The target is a NUDIX hydrolase from Actinomycetes.

Target sequence: MRDAEAGTIRQLSTKVVYANAWMKVREDEIERPDGSRGTYGYVDKPDFALVIPMERDGFHLVEEYRYPVRRRSWSFPQGSAAEPTPEDVARTELAEETGLRARTWTPLGALDNAHGLATQRLHVYLATGLEAGAAEREHTEQDMRRRWVSRAEFEDMLRAGEVGDSGSVAAYTLLTLHERVTPASG

Starting minibinder sequence: NRRPGDVSEEEKKEFAAEAQEIIEKEAENFEENPAEGIDDEEDENSKALRREFERLIKRMGKLGLAVYVDENDEVTVKDIDDRLYRQ

Structure prediction before any mutation:
């Protein structure tokens, strides 16, 4: 319980101070281990899923303008959706952003996204056995571009800083580790 | 279907009242069922209130609205340009 976490920061109360369709900003009253009190502001966001859509030893990427950093960046498909499980979210995001479906879904792990700022976790999936499907993009996705790249090209893009999304870089790391213990010819 | 900018000030007040009620219920439920730690499972009532708030925010988001809560716990709803917010 709270006492079992002696030496940690305790949550005394929580309050939403801003919310829109994508995020809530909270300010919690906290108690530090020495008993002093403070306010901690953070972003309360739903978890999202990230999909590595792989075929022919290459990947399907998406690219769009990211207003907070004022930059276009390539990344793996990712996002959140009102679905029962992270894998269901992953299926929805793949279809919406690329029009693809996949026969095989392999969970690669979960990571904290900006763990000093936000509650959001990133659930990473490898998607293989790709098939084209019908998909309809939302209006907010009109600026998105799509591209298949070979693994070698993808790694060149990483070296060149063309994949500015840290979640995508971390996801690729999980993939390469997965491949070391699950060697397959396909 | 309604579009961003089509929401009257009266409608914004109605959204604000709805948000106010959910936020107040969430706070009351937290006082009665405080989290035992960061890894503890959230109780079912808290999960239901979170989903209710998320549904409200999604409805408001389609109309380009956001919720603001001041230091007196008063809720207002305002227009935003939500087309720049993407995952």
């Amino acid at each position: 319980m709270r006492d079992a976490e002696a030496g940690t920061i305790r949550q005394l109360s929580t309050k939403v101070v801003y919310a829109n369709a994508w995020m809530k900003v909270r300010e919690d009253e906290i108690e530090r281990p020495d008993g002093s009190r403070g306010t901690y502001g953070y972003v309360d966001k739903p978890d999202f899923a990230l999909v590595i859509p792989m075929e022919r030893d290459g990947f399907h990427l998406v690219e769009e303008y990211r207003y907070p950093v004022r930059r276009r960046s390539w990344s793996f498909p990712q996002g959140s959706a009102a679905e029962p499980t992270p894998e269901d979210v992953a299926r929805t995001e793949l279809a919406e952003e690329t029009g693809l479906r996949a026969r095989t879904w392999t969970p690669l792990g979960a990571l904290d996204n900006a763990h000093g700022l936000a509650t959001q976790r990133l659930h990473v999936y490898l998607a293989t056995g790709l098939e084209a499907g019908a998909a309809e993009r939302e209006h907010t996705e009109q600026d998105m571009r799509r591209r298949w790249v070979s693994r070698a090209e993808f790694e060149d893009m990483l070296r060149a800083g063309e994949v500015g999304d840290s979640g995508s870089v971390a996801a690729y790391t999980l993939l390469t580790l997965h491949e070391r213990v699950t060697p397959a010819s396909g | 279907n309604r579009r961003p900018g089509d929401v009257s000030e009266e409608e914004k007040k109605e959204f604000a009242a709805e948000a106010q009620e959910i936020i107040e219920k969430e706070a009351e439920n937290f006082e009665e069922n405080p989290a035992e730690g960061i890894d503890d499972e959230e109780d079912e009532n808290s999960k239901a209130l979170r989903r209710e708030f998320e549904r409200l925010i999604k409805r408001m988001g389609k109309l380009g609205l956001a919720v603001y809560v001041d230091e007196n716990d008063e809720v207002t709803v305002k227009d935003i340009d939500d087309r720049l917010y993407r995952q």

Nothing here is measured in a laboratory: every structure and every outcome is a computed prediction.

## Candidate 1

The mutation p.Phe30Val lies in the first helix of the starting design, the initial parent, which has no reliable placement on the target. Predicted affinity stays at the parent's baseline. The variant is equally hard to place and is not kept.

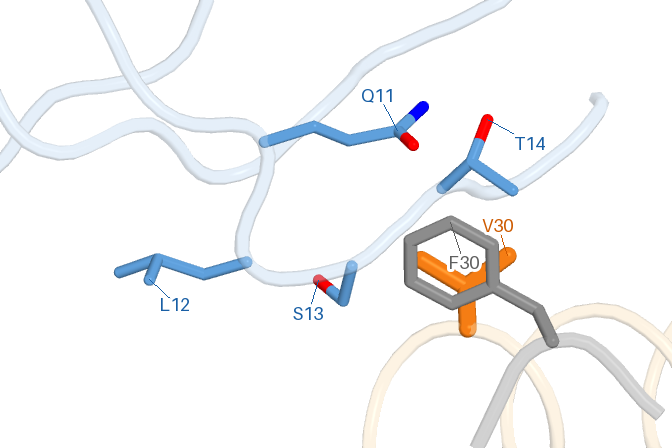
Binder mutation p.Phe30Val with target Gln11 to Thr14, showing the old side chain in gray, the new in orange and target residues in blue. Here and below, any dashes link polar atoms that lie close in one sampled model; the text goes by what most predictions agree on, which may be fewer bonds.

## Candidate 2

Under evaluation are p.Tyr68Phe in the binder's first strand and p.Tyr85Phe in its C-terminal loop. The result is predicted to bind about as tightly as the parent. Removing both hydroxyls leaves the binding mode unresolved.

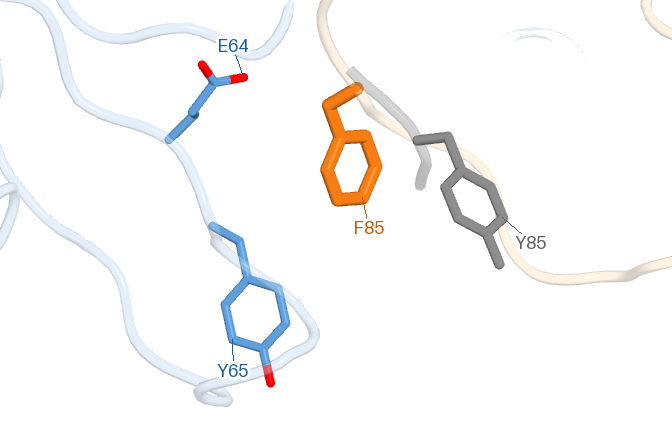
Mutation p.Tyr85Phe with target Glu64 and Tyr65, the parent overlaid on the new pose.

## Candidate 3

For p.Tyr85Phe alone, the model expects binding to hold. Again no contacts can be assigned, and the starting design remains the parent.

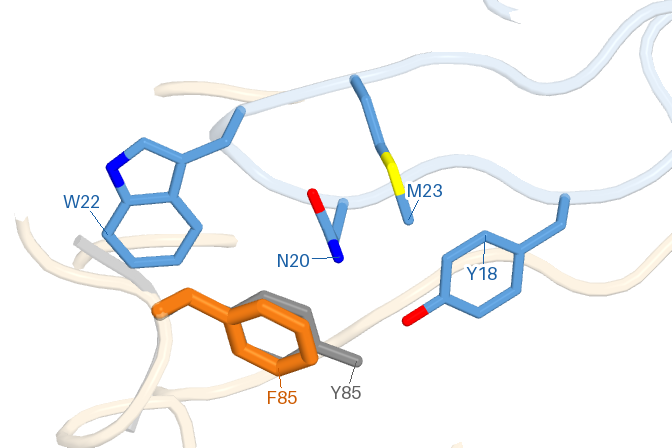
Mutation p.Tyr85Phe with target Tyr18, Asn20, Trp22 and Met23.

## Candidate 4

This variant pairs p.Tyr68Phe with p.Gln87Ser at the binder's C-terminus. It is expected to keep roughly the parent's affinity. Its position on the target is still uncertain, and neither mutation is retained.

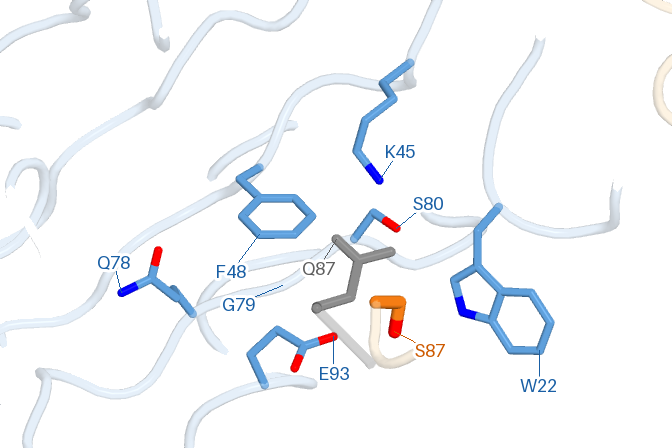
Mutation p.Gln87Ser with target residues including Trp22, Phe48 and Gln78 to Ser80.

## Candidate 5

The mutation p.Asp82Pro replaces a loop aspartate whose contacts are undefined. Relative to the parent, it raises predicted affinity. The binder now adopts a well-defined pose, with Pro82 against target Trp22. Proline probably suits the indole ring better than a carboxylate does, and may also stiffen the loop. This candidate becomes the parent.

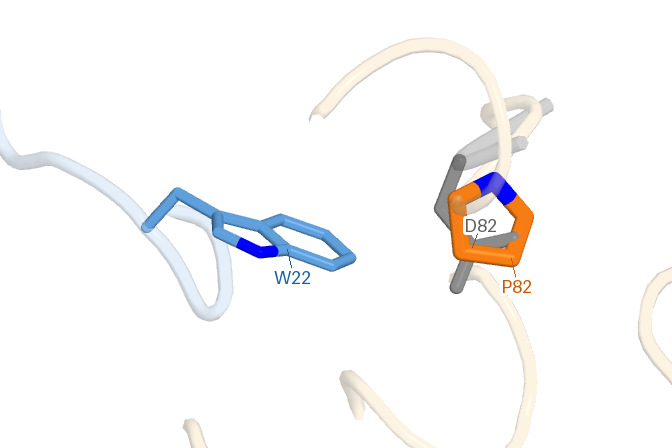
Mutation p.Asp82Pro with target Trp22.

## Candidate 6

Here p.Glu54Gln and p.Tyr85Gln are evaluated together. Glu54, in the binder's second helix, forms a salt bridge with target Lys24, while Tyr85 rests on target Asn20 and Trp22 and makes a backbone hydrogen bond to the latter. The result is a looser predicted binder than the parent, with no dependable pose. Losing the charge, the aromatic ring or both could be responsible.

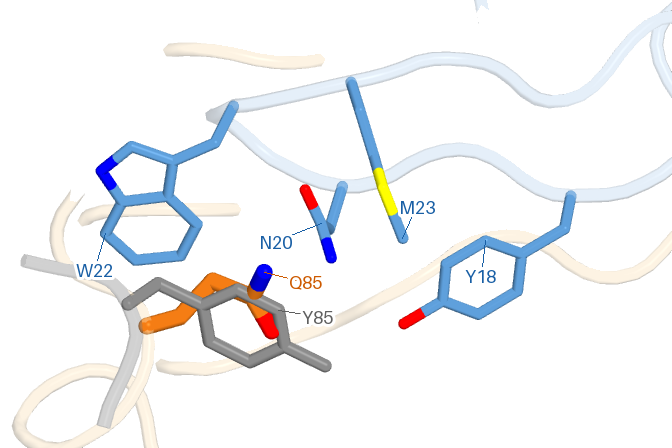
Mutation p.Tyr85Gln with target Tyr18, Asn20, Trp22 and Met23.

## Candidate 7

The mutations p.Ala66Ile and p.Tyr68Phe alter the binder's first strand, where both original residues contact target Tyr18 and Ala66 also meets target Asn20. The model expects binding to fall sharply, and the binder can no longer be placed reliably. Crowding by isoleucine is plausible, although this pair does not separate the two effects.

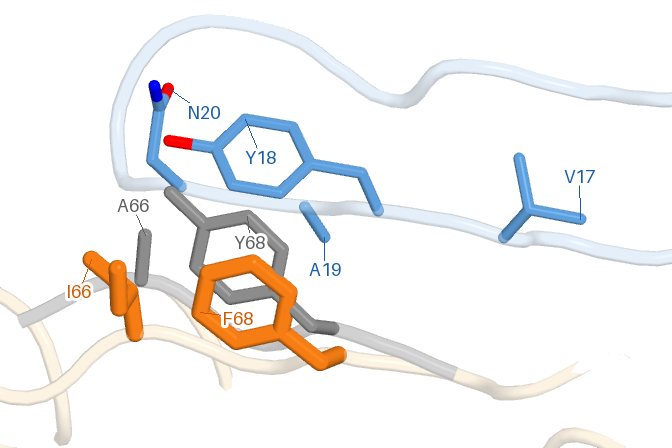
Mutations p.Ala66Ile and p.Tyr68Phe with target Val17 to Asn20.

## Candidate 8

The p.Ala66Leu variant changes only the alanine lying against target Tyr18 and Asn20. It is predicted to lose much of the parent's affinity, and its pose is uncertain. Both larger side chains tried here accompany large losses, suggesting that there is room only for a small one.

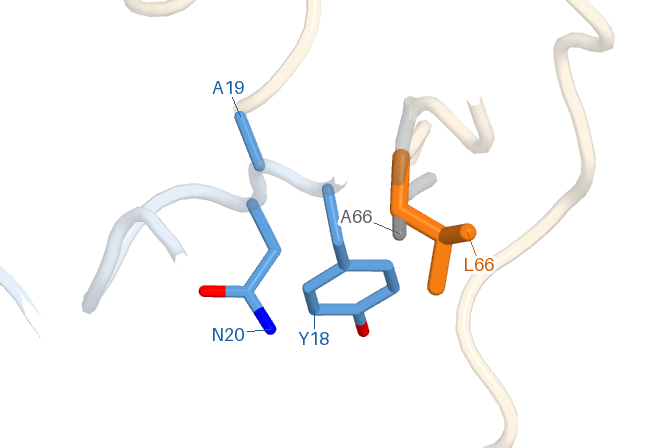
Mutation p.Ala66Leu with target Tyr18, Ala19 and Asn20.

## Candidate 9

In the binder's second helix, p.Ile57Leu replaces a residue touching target Ala19, Asn20 and Ala21. It lifts predicted affinity above the parent's baseline.

Leu57 keeps the first two contacts and trades Ala21 for target Lys24. Binder Val67 gains packing against target Ala19 as binder Phe53 loses it, and binder Tyr85 leaves target Asn20. Moving the side-chain branch outward probably fits this surface better, and leucine also favors helices. This candidate becomes the parent.

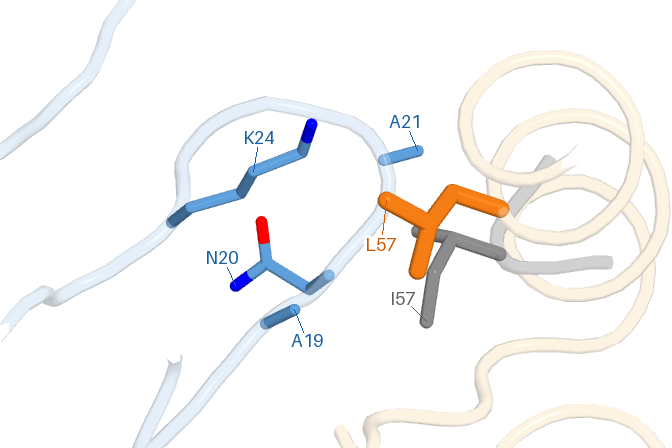
Mutation p.Ile57Leu with target Ala19, Asn20, Ala21 and Lys24.

## Candidate 10

The mutation evaluated is p.Phe30Asp, at a first-helix ring that now lies across target Gln11, Leu12 and Ser13. The variant is modelled as about as tight a binder as the parent. Asp30 makes no persistent target contact, so the ring's packing appears dispensable in this background. The parent keeps Phe30.

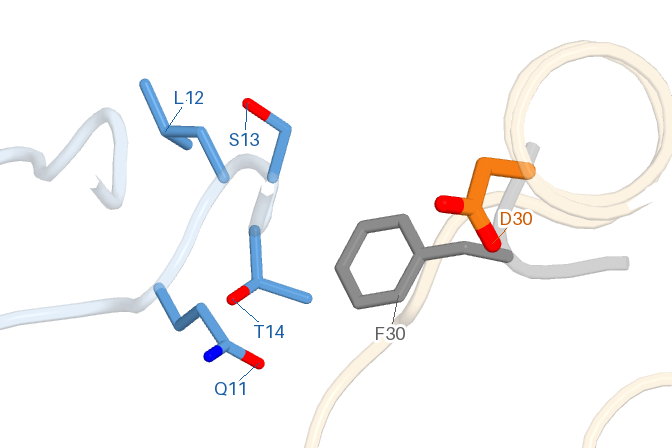
Mutation p.Phe30Asp with target Gln11 to Thr14.

## Candidate 11

The mutations p.Pro82Lys and p.Arg86Trp both lie in the binder's C-terminal loop. Pro82 touches target Trp22. Arg86 forms salt bridges with target Glu64 and Glu97, hydrogen-bonds to the backbone of target Gln78 and sits against the like-charged target Arg66. For this pair, the model expects binding to fall.

Lys82 still meets Trp22, Trp86 contacts target Trp22 and Thr140, and binder Tyr85 regains target Asn20. This packing apparently cannot offset the loss of the salt bridges, proline's rigidity or both.

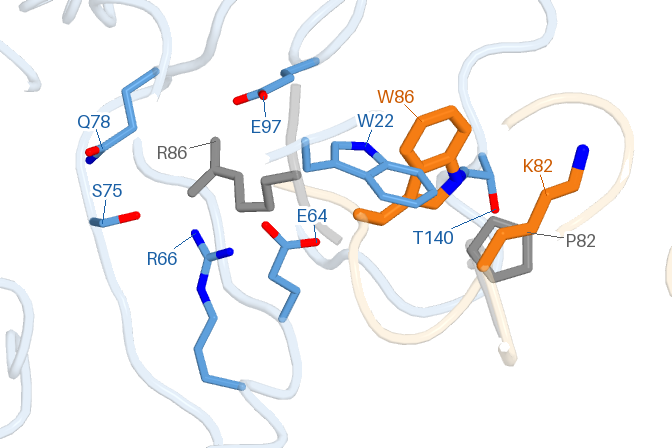
Mutations p.Arg86Trp and p.Pro82Lys with target residues including Trp22, Glu64, Glu97 and Thr140.

## Candidate 12

The p.Leu57Ser variant replaces the leucine seated on target Ala19, Asn20 and Lys24. It is expected to lose considerable affinity relative to the parent.

Ser57 only grazes target Ala21. Binder Phe53 shifts from target Val16 to Ala19, and binder Val67 loses its packing there. A small polar side chain probably leaves bare the patch that leucine or isoleucine covers.

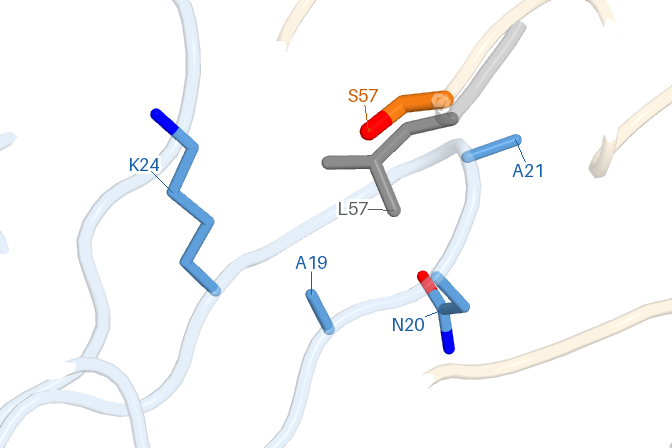
Mutation p.Leu57Ser with target Ala19, Asn20, Ala21 and Lys24.

## Candidate 13

This candidate combines p.Val69Met and p.Arg83His. Val69, in the binder's first strand, contacts target Val16 and Val17 and pairs with the Val17 backbone, whereas binder loop residue Arg83 has no lasting target contact. The mutations lower predicted affinity from the parent's baseline.

Met69 keeps the hydrogen bond but exchanges Val16 for target Lys15, and His83 remains unengaged. Valine's compact shape and strand preference may matter, though neither mutation is tested alone.

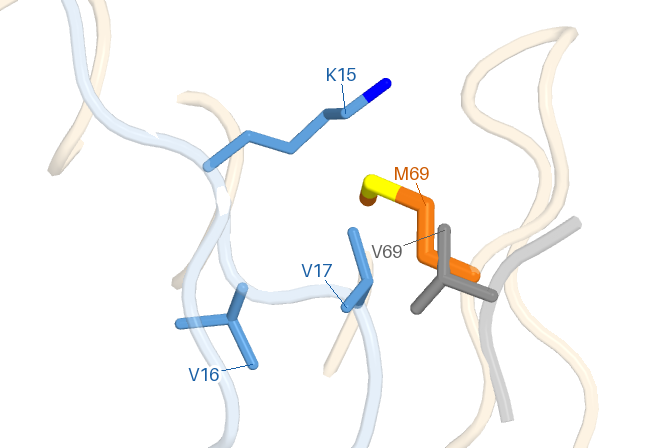
Mutation p.Val69Met with target Lys15, Val16 and Val17.

## Candidate 14

Under evaluation is p.Val67Tyr, at a binder strand residue that touches target Ala19 and shares a backbone hydrogen bond with it. The result is predicted to bind more loosely than the parent.

Tyr67 keeps that bond and spreads across target Val16 to Ala19, but the pose shifts. Binder Glu36 and Ile38 gain backbone hydrogen bonds to target Arg10 and Gln11, while binder Phe30, Phe53 and Leu57 lose target Gln11, Lys24 and Asn20, respectively. The bulky ring seems to add contacts at the expense of the helices' fit.

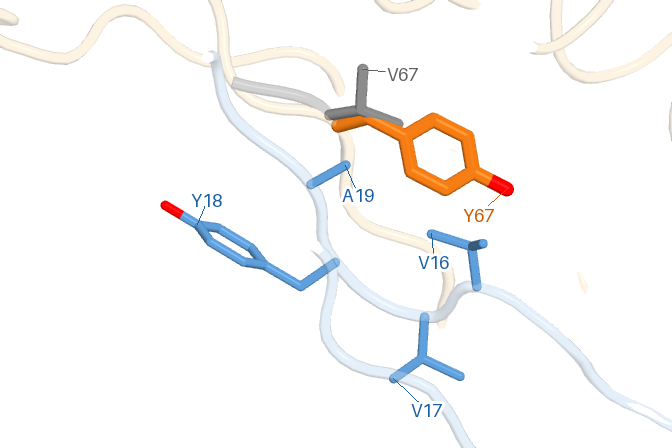
Mutation p.Val67Tyr with target Val16 to Ala19.

## Candidate 15

The mutations p.Ile23Leu and p.Glu54Asp affect the binder's first and second helices. In the parent, still candidate 9, Ile23 has no consistent target contact and Glu54 only brushes target Lys24. The model expects binding to rise.

Leu23 reaches target Val16, and Asp54 forms a salt bridge with Lys24. Binder Phe53 regains target Ala19, while binder Arg50 approaches the like-charged target Arg26. The hydrophobic contact, the charge pair or both may explain the gain. Both mutations are carried forward.

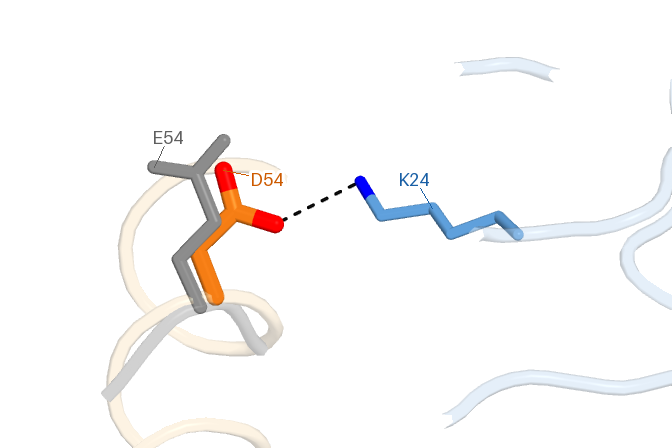
Mutation p.Glu54Asp with target Lys24.

## Candidate 16

The p.Pro34Leu variant replaces a proline in the binder's first helix that makes no stable target contact. It is predicted to gain affinity over the parent.

Leu34 settles against target Leu12. Binder Phe30 adds target Thr14, binder Val69 adds target Lys15, and binder Arg50 is no longer close to target Arg26. Leucine likely supplies nonpolar packing and may allow a more regular helix. The mutation is retained.

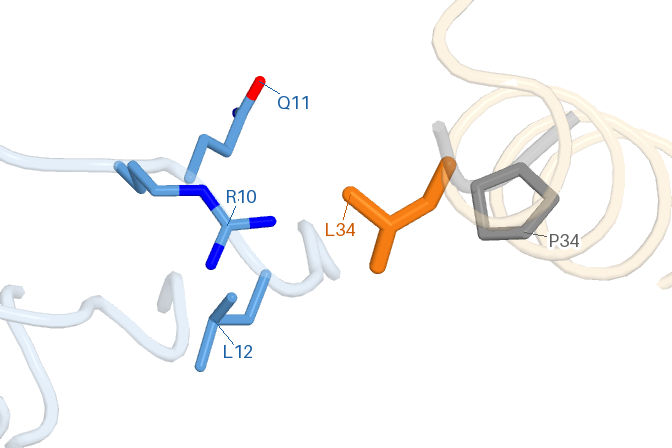
Mutation p.Pro34Leu with target Arg10, Gln11 and Leu12.

## Final design and target preferences

Candidate 16 ranks highest, with predicted binding far above that of the starting design. It carries p.Ile23Leu, p.Pro34Leu, p.Glu54Asp, p.Ile57Leu and p.Asp82Pro.

Final sequence: NRRPGDVSEEEKKEFAAEAQEILEKEAENFEENLAEGIDDEEDENSKALRREFDRLLKRMGKLGLAVYVDENDEVTVKDIDPRLYRQ

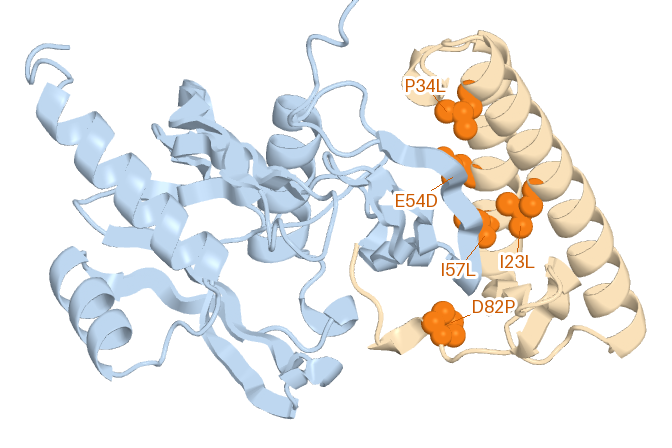
The final complex, with the target pale blue, the binder pale orange and side chains that differ from the start as orange spheres.

The predictions favor a binder strand paired with the backbone of target Lys15, Val17 and Ala19, with compact side chains: alanine at binder position 66 and valines at 67 and 69. In the binder's helices, they favor leucine at 57 against target Ala19, Asn20 and Lys24, and at 34 against target Leu12. Leu23 on target Val16 and Asp54 opposite target Lys24 are supported as a pair.

In the binder's loop, the predictions favor Pro82 against target Trp22. Support for an aromatic Tyr85 on that same tryptophan, and a positive Arg86 opposite target Glu64, comes only from double mutations. The changes to avoid, as modelled, are added bulk at binder positions 66 and 67, a small polar residue at 57 and possibly a longer side chain at 69.